Nanobody design against the molybdopterin synthase sulfur carrier subunit

The target is the molybdopterin synthase sulfur carrier subunit from Gammaproteobacteria: MTALTVHCLGAFRDLGDSFTIDVDDVTVGAIRDEVSRHLLALNRSDLDGVLKRSIFAEGDELLKDHATVSGSEISLLPPVAGG

The starting nanobody, numbered sequentially like the target: DVQLVESGGGLVQPGGSLRLSCAASGFTFSISMLSWFRQAPGKEREFIGAIIWGEEKPYYAVSEKGRFTISRDNSKNTLYLQMNSLRPEDTAVYYCAAKDPDNLGWDESSMNYWGQGTLVTVSS

The two are predicted to dock like this:
């Protein structure tokens, strides 16, 4: 079990500046699933579509689907329509 | 239509620096990301980094950490790639690319618009 701080950006800012999740698997796929469960717990499953299109970053490094998080903090980057 | 034009490529010595530009124009739909890719001879196009709309800071592939800096000039709608400490293996055609918000991921297949590329050659 690894505790991760998820920093909220864009559309996710309604959840606050950040939230914490606990994961056994630190791959992006597992983290995305745990974020989805967190959204459900907050009654915000309306954000699941945005989450599916979102990108994760550790610091300034974008993480691919199979990448693992090496630290304790990750950023959740929703897609933003231009303009 | 979105149009992307890269410039600034050329010949540079190992250890040298070069700044590439990507002029973006013609927005008929939203884009969510403006990126740099490169393709070395005989290799697949690889992601370098991007500016994501709504975020003011750049993001990078792990392999480019520390030597390359991406920035944007919103007043000119121009994306920059500053490359330092260049090595012969950085020799490639460098491409600017953009994607719509509906495409998943940030790999080559996720990009909707591509520039023609600018050649960077790093050689003694």
């Amino acid at each position: 079990m690894t505790a991760l701080t998820v920093h909220c950006l864009g559309a996710f800012r309604d959840l606050g500046d950040s939230f914490t999740i606990d994961v056994d698997d630190v791959t992006v796929g597992a983290i995305r699933d745990e974020v989805s469960r967190h959204l459900l717990a907050l009654n915000r499953s309306d954000l699941d579509g945005v989450l599916k299109r979102s990108i994760f970053a550790e610091g300034d490094e974008l993480l691919k689907d199979h990448a693992t998080v090496s630290g304790s903090e990750i950023s959740l980057l929703p897609p933003v329509a231009g303009g | 239509d979105v149009q992307l034009v890269e410039s600034g490529g050329g010949l540079v010595q190992p250890g040298g620096s070069l700044r590439l530009s990507c002029a973006a124009s013609g927005f008929t739909f939203s884009i969510s990301m403006l990126s740099w890719f490169r393709q070395a001879p005989g290799k697949e196009r690889e992601f370098i980094g991007a500016i994501i709309w709504g975020e003011e800071k750049p993001y990078y592939a792990v392999s480019e950490k520390g030597r390359f800096t991406i920035s944007r000039d919103n007043s000119k709608n121009t994306l920059y790639l500053q490359m330092n400490s260049l090595r012969p293996e950085d020799t490639a055609v460098y491409y600017c690319a953009a994607k719509d918000p509906d495409n998943l991921g940030w790999d080559e297949s996720s990009m909707n618009y591509w520039g023609q590329g600018t050649l960077v050659t790093v050689s003694s």

All structures and binding outcomes here are computed predictions, and none has been measured.

Trial 1 scores K57H+Y59R+W106M, which suggests far poorer predicted binding than the starting design. In that design, CDR2 Tyr59 lies against target Ala57, Asp60, Leu62 and Leu77, while CDR3 Trp106 covers target Ile55, Leu62, Leu63 and Lys64. The variant has no reliable pose. Removing both aromatic rings around target Leu62 is a plausible cause, and the swaps are dropped.

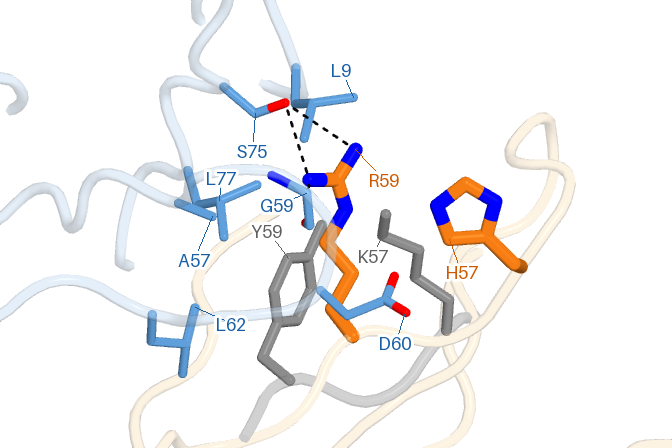
Y59R and K57H near target Ala57, Asp60, Leu62 and Leu77, with old side chains in gray, new ones in orange and target residues in blue. Each close-up shows one of several predicted models, with close polar atoms joined by dashes; some don't hold up in repeat predictions, and the text doesn't count them.

If trial 2's S30D+K57G+P58I is applied, binding is expected to go down. Binder position 30 makes no lasting contact either way, and position 58 still only grazes target Asp60. Gly57 gives up the lysine's light touch on target Gly59 and Asp60. Adding a glycine while removing a proline may also loosen CDR2.

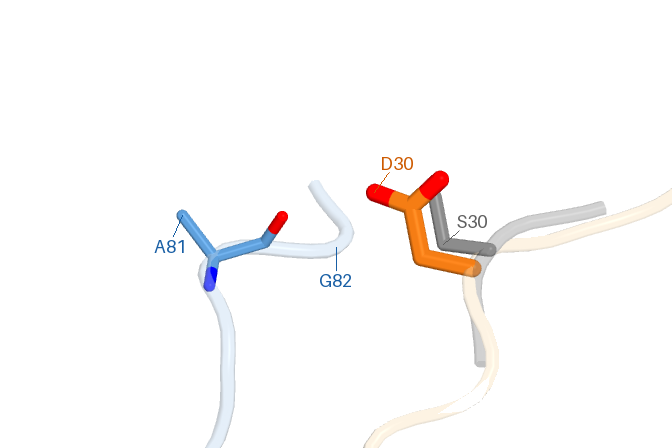
S30D with target Ala81 and Gly82.

In trial 3, the predicted effect of D102G+W106Y on binding is negative. Binder Asp102 only brushes target Arg53, whereas Trp106 has a broad footprint that a smaller tyrosine may not fill. The variant cannot be placed with confidence, so that remains an inference.

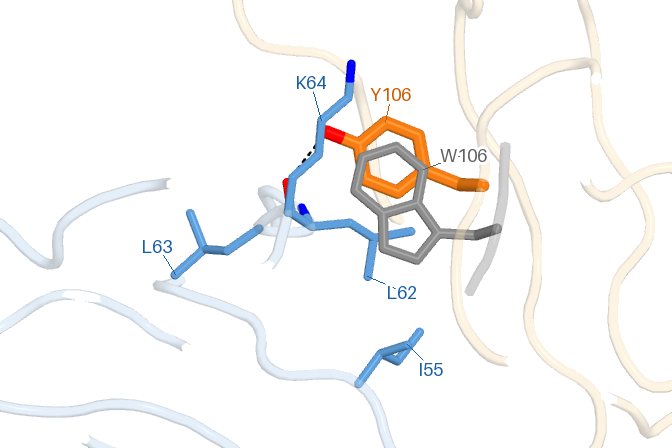
W106Y with target Ile55, Leu62, Leu63 and Lys64.

Scoring F29S+E55L+G105H in trial 4 suggests far better predicted binding, making this the best design so far. Binder Leu55 rests on target Leu77 as the glutamate did, and a hydrocarbon probably suits that nonpolar neighbor better than a charge. Binder His105 begins to touch target Lys52, Ser54 and Ile55, while Ser29 has no stable contact. Elsewhere, binder Lys57 settles against target Asp60, binder Asn103 meets target Arg53, and binder Leu104 trades its packing on that arginine for a backbone hydrogen bond. All three swaps carry forward, with the credit undivided.

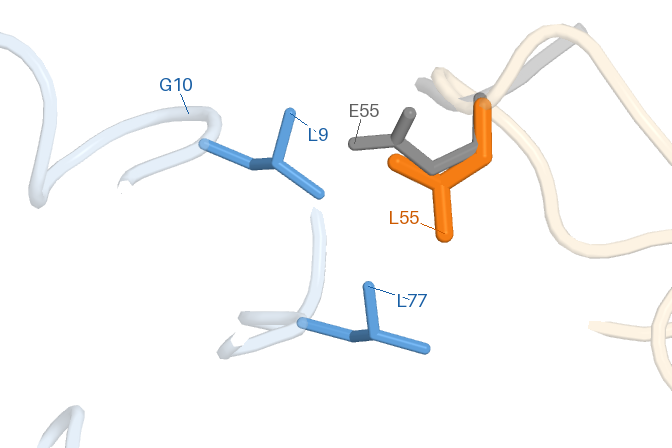
E55L with target Leu9, Gly10 and Leu77.

If S30I+Y59Q+L104Q is applied in trial 5, predicted binding falls steeply. Binder Leu104 normally sits among target Ile55, Leu77, Pro78 and Pro79, and binder Tyr59 shares that Leu77. Polar glutamines probably serve these largely nonpolar surfaces poorly, though no dependable pose shows it.

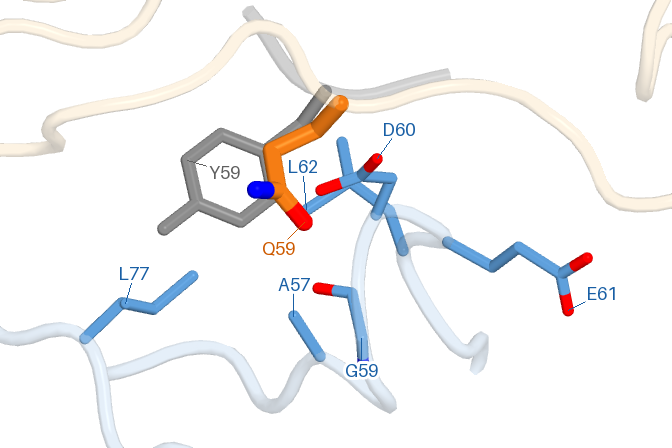
Y59Q with target Ala57, Asp60, Leu62 and Leu77.

The modelled effect of Y59F+P101E+W106E in trial 6 is strongly negative. Binder Phe59 keeps the tyrosine's packing partners, and Glu101 loses only a faint contact with target Pro79. Binder Glu106 lets go of target Leu62 and hardly reaches Ile55, Leu63 and Lys64, making the missing tryptophan the likeliest cause. A new salt bridge from binder Asp102 to target Arg53 does not compensate.

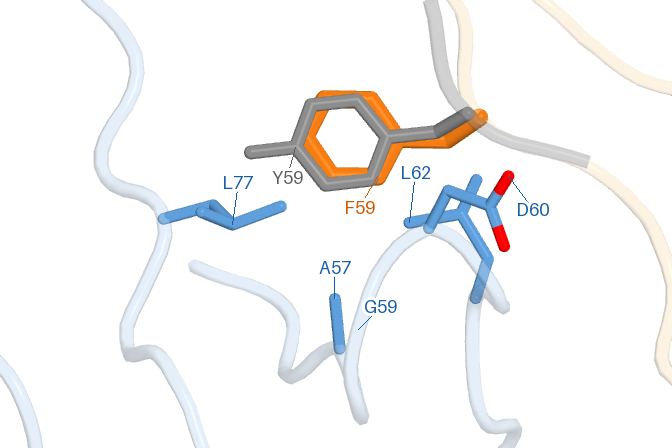
Y59F with target Ala57, Asp60, Leu62 and Leu77.

Scoring N103F+H105L+W106F in trial 7 suggests poorer predicted binding. Binder Phe103 adds packing on target Lys52, but Leu105 loses the histidine's light contacts and Phe106 no longer covers target Ile55. Binder Lys57 also loses its hydrogen bond to the backbone of target Gly59. These losses seem to outweigh new contacts with target Gly82 and Leu62.

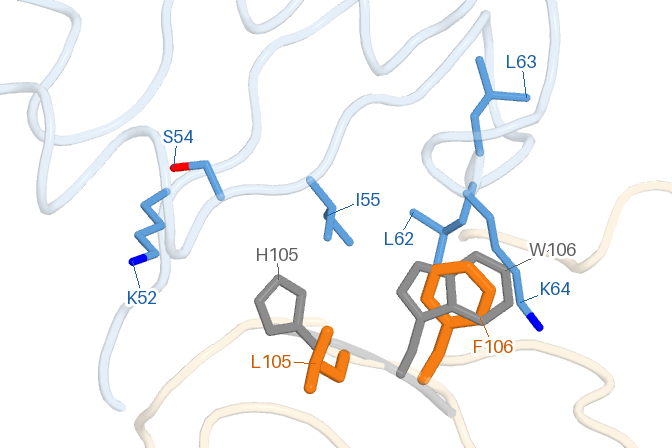
W106F and H105L with target Lys52, Ile55, Leu62 and Lys64.

If I31P+L55Y+Y59R is applied in trial 8, predicted binding stays about flat, and the swaps are not kept. Binder Arg59 loses target Leu77, retains the tyrosine's other partners and hydrogen bonds to the backbone of target Gly59 in place of binder Lys57. Binder Tyr55 spreads over target Leu9, Leu77 and Val80 and hydrogen bonds to the backbone of Pro78. That wider coverage may offset the lost ring at position 59. Binder Pro31 makes no lasting contact.

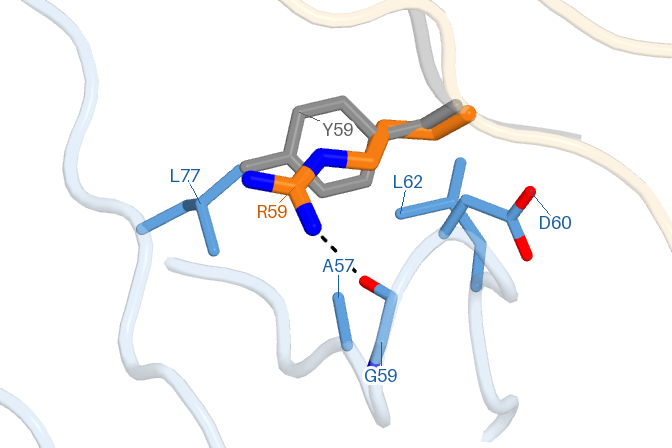
Y59R with target Gly59, Asp60, Leu62 and Leu77.

In trial 9, the computed effect of Y59W+D102W+W106L on binding is strongly negative. The swaps enlarge one of the rings on target Leu62, replace the other with a smaller aliphatic group and remove an acid near target Arg53. Without a trustworthy pose, their contributions cannot be separated.

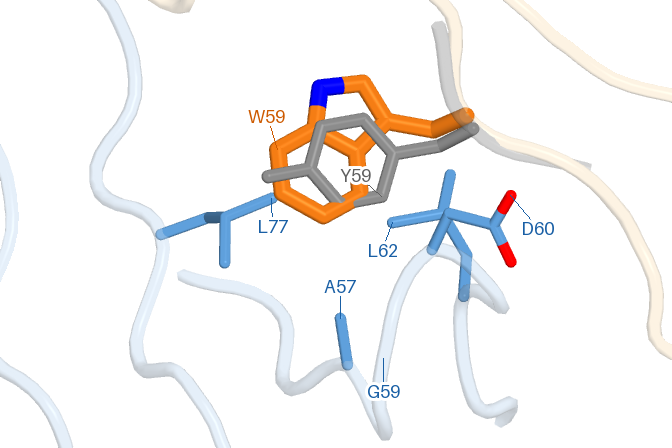
Y59W with target Ala57, Asp60, Leu62 and Leu77.

Scoring I31R+Y59W in trial 10 suggests much poorer predicted binding, again without a reliable pose. Since binder Ile31 has no regular target contact, suspicion falls on Trp59, which may fit badly between target Ala57, Asp60, Leu62 and Leu77. An effect of the added arginine cannot be excluded.

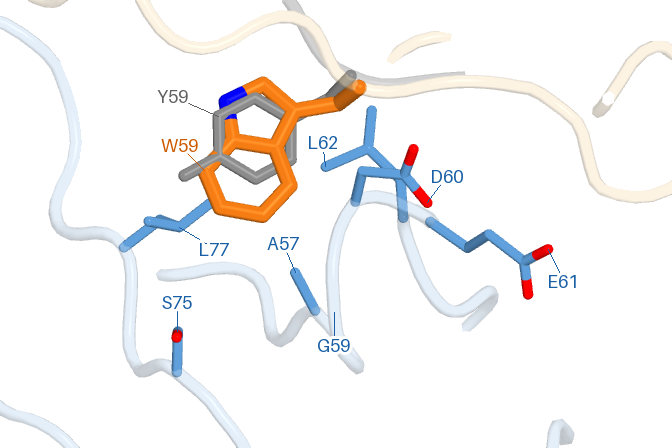
Y59W with target Ala57, Asp60, Leu62, Ser75 and Leu77.

If Y59L+D102G+L104K is applied in trial 11, binding is expected to drop sharply. Binder Leu59 falls short of target Leu77. Binder Lys104 leaves the leucine's nonpolar patch and loses the backbone bond to target Arg53. It forms a salt bridge with target Asp65 but sits near the like charge of target Arg32, probably a poor exchange.

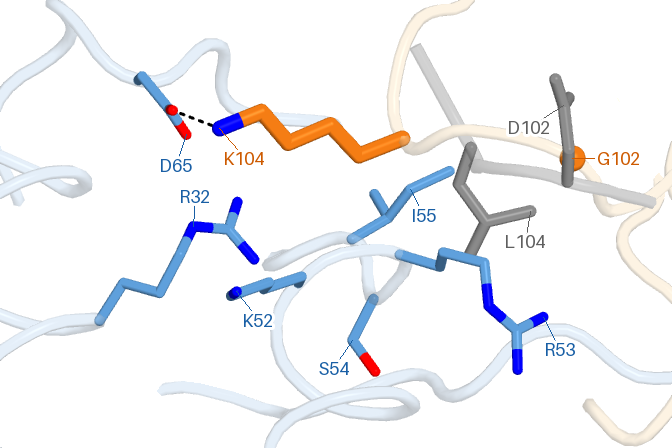
L104K and D102G with target Arg32, Arg53 and Asp65, the old binder laid onto the new pose.

The predicted effect of S29R+I52W in trial 12 is negative. Binder Arg29 grazes target Gly82, and binder Trp52 leans on target Leu62 where the isoleucine lightly touched Ile55 and Leu77. These contacts do not explain the decline.

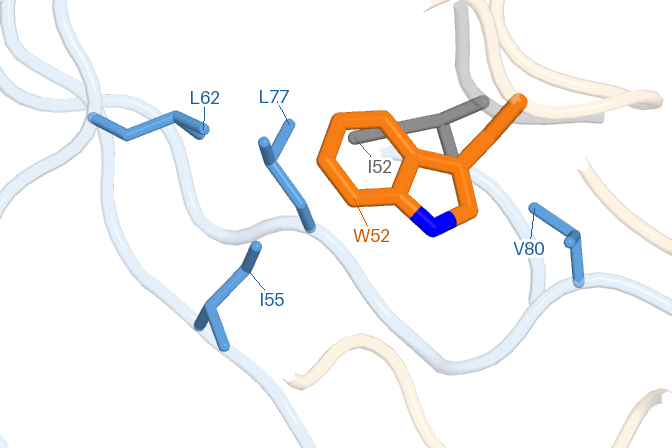
I52W with target Ile55, Leu62, Leu77 and Val80.

Scoring P101V+L104E+W106Y in trial 13 suggests far weaker predicted binding. Binder Glu104 brings a charge to the position facing target Ile55, Leu77, Pro78 and Pro79, while binder Tyr106 offers less surface than tryptophan. Both could erode hydrophobic packing, but the pose is too uncertain to confirm it.

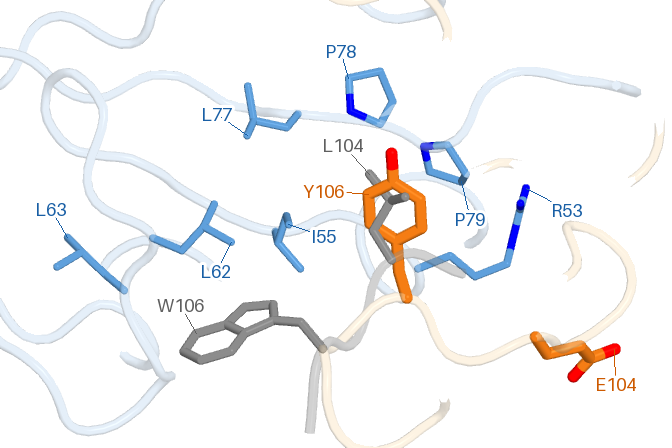
W106Y and L104E with target Ile55, Leu62, Leu77 and Pro79, the variant laid onto the earlier design's pose.

If G54E+K57R+N103D is applied in trial 14, modelled binding goes down a long way. Binder Arg57 loses the lysine's hydrogen bond to target Gly59 and its packing on Asp60. Binder Glu54 presses a charged side chain against nonpolar target Val80, which the glycine scarcely touched. Either could be costly. Binder Asp103 stays on target Arg53 without forming a salt bridge.

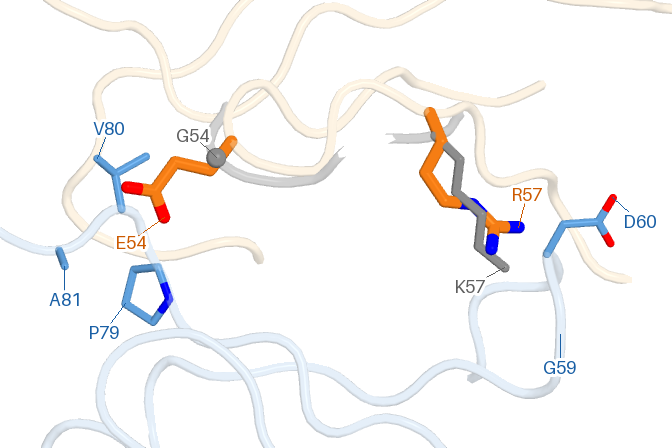
K57R and G54E with target Gly59, Asp60 and Val80.

In trial 15, the predicted effect of Y59I+N103W is strongly negative. A branched isoleucine may not reproduce the flat face that binder Tyr59 offers target Leu62 and Leu77, and tryptophan may crowd target Arg53. No reliable pose is available to check either idea.

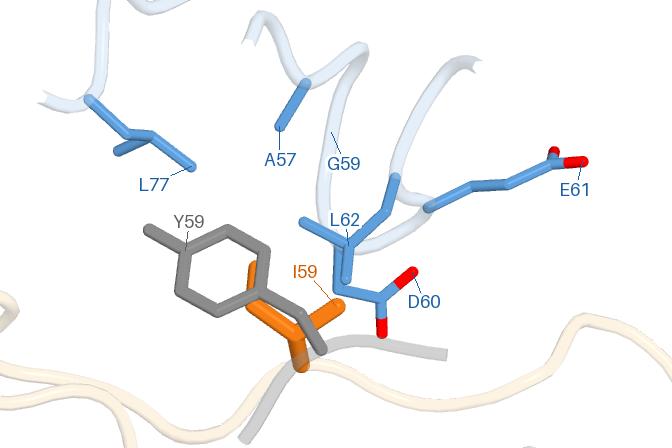
Y59I with target Ala57, Asp60, Leu62 and Leu77.

Scoring E56D+P101T in trial 16 suggests better predicted binding, and both swaps join the best design so far. Neither new residue holds a target contact. Instead, binder Asp102 now forms a salt bridge with target Arg53 and lies against it and Pro79. Binder Lys57 loses its bond to target Gly59, and binder Leu104 slips off target Leu77. Removing the proline may let CDR3 reposition Asp102, since the same bridge accompanies P101E in trial 6, but neither swap is tested alone.

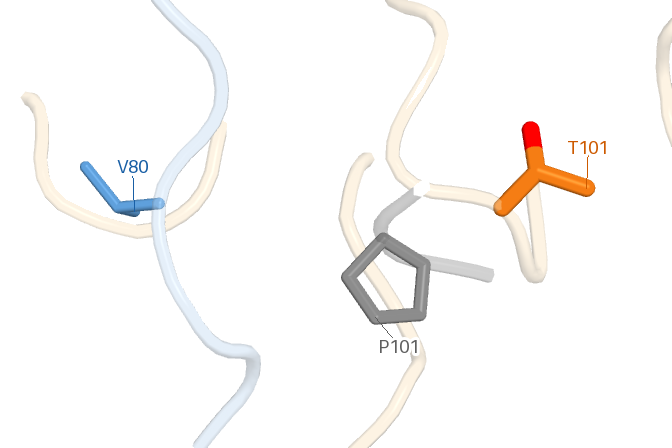
P101T with target Val80.

If G54D+N103T is applied to that design in trial 17, predicted binding falls sharply. Binder Asp54 puts an acid against target Val80, and binder Thr103 keeps little of the asparagine's contact with target Arg53. Binder Asp102 loses its packing on target Arg53 and Pro79, and binder Leu104 loses its backbone bond, although it regains target Leu77. Both the misplaced charge and the looser hold on the arginine may contribute.

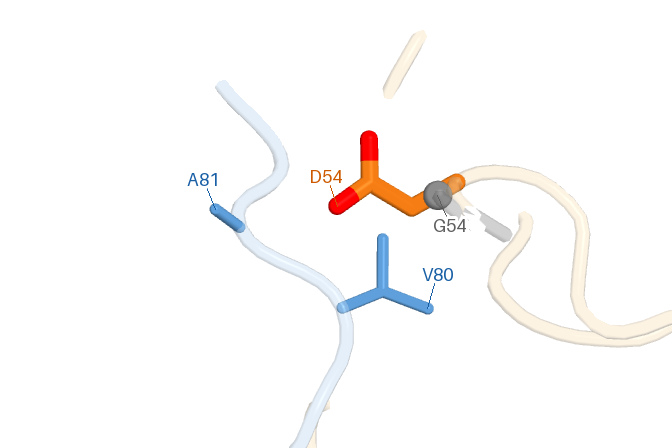
G54D with target Val80 and Ala81.

The computed effect of G54D+P58A+N103T in trial 18 is strongly negative. It repeats the previous pair and also removes binder Pro58, which only skims target Asp60. The variant cannot be placed reliably, and the same problems probably persist.

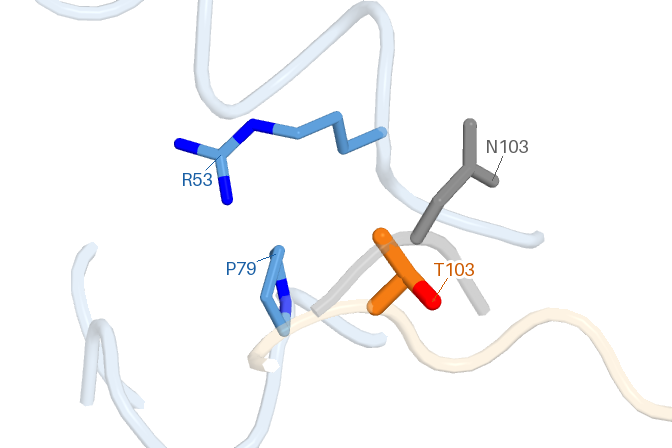
N103T with target Arg53 and Pro79.

The best design overall comes from trial 16 and carries F29S+E55L+E56D+P101T+G105H. It has a confidently modelled interface and is predicted to bind far better than the start: DVQLVESGGGLVQPGGSLRLSCAASGFTSSISMLSWFRQAPGKEREFIGAIIWGLDKPYYAVSEKGRFTISRDNSKNTLYLQMNSLRPEDTAVYYCAAKDTDNLHWDESSMNYWGQGTLVTVSS

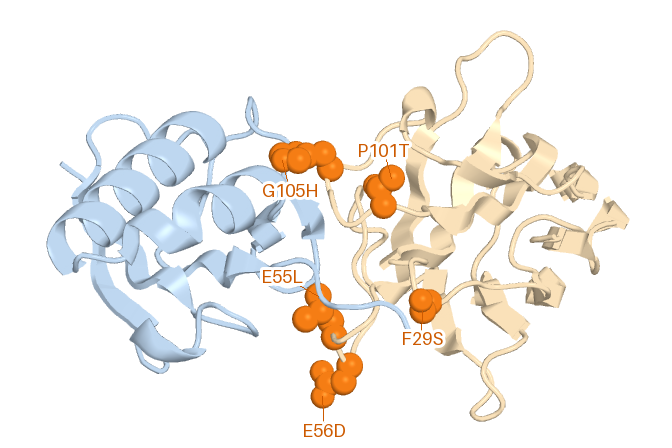
The whole final complex, with the target in pale blue, the binder in pale orange and side chains that differ from the start as orange spheres.

The predictions favor a binder that covers target Ile55, Leu62 and Leu77 with hydrophobic side chains. In the binder, that means tryptophan at 106, leucine at 104, an uncharged residue such as leucine at 55 and tyrosine at 59, supported by framework Phe47. Every variant that replaces Trp106 or Leu104 fares worse, though always alongside other swaps. The only variant that replaces Tyr59 and breaks even combines Arg59 with Tyr55 and Pro31.

Around this core, the predictions favor polar contacts, many to the target's backbone. Binder Tyr60 pairs its backbone with target Asp60 and Leu62, binder Ser29 does so with target Gly82, and binder His105 hydrogen bonds to the backbone of target Lys52 and Ser54. Target Arg53 is held by the binder's acidic Asp102, Asn103 and the backbone of Leu104, apparently helped by having no proline at 101. The binder changes to avoid, judging from combined swaps, are charges at 104 or 106, smaller side chains at 106, tryptophan at 59, and an acid in place of Gly54 beside target Val80.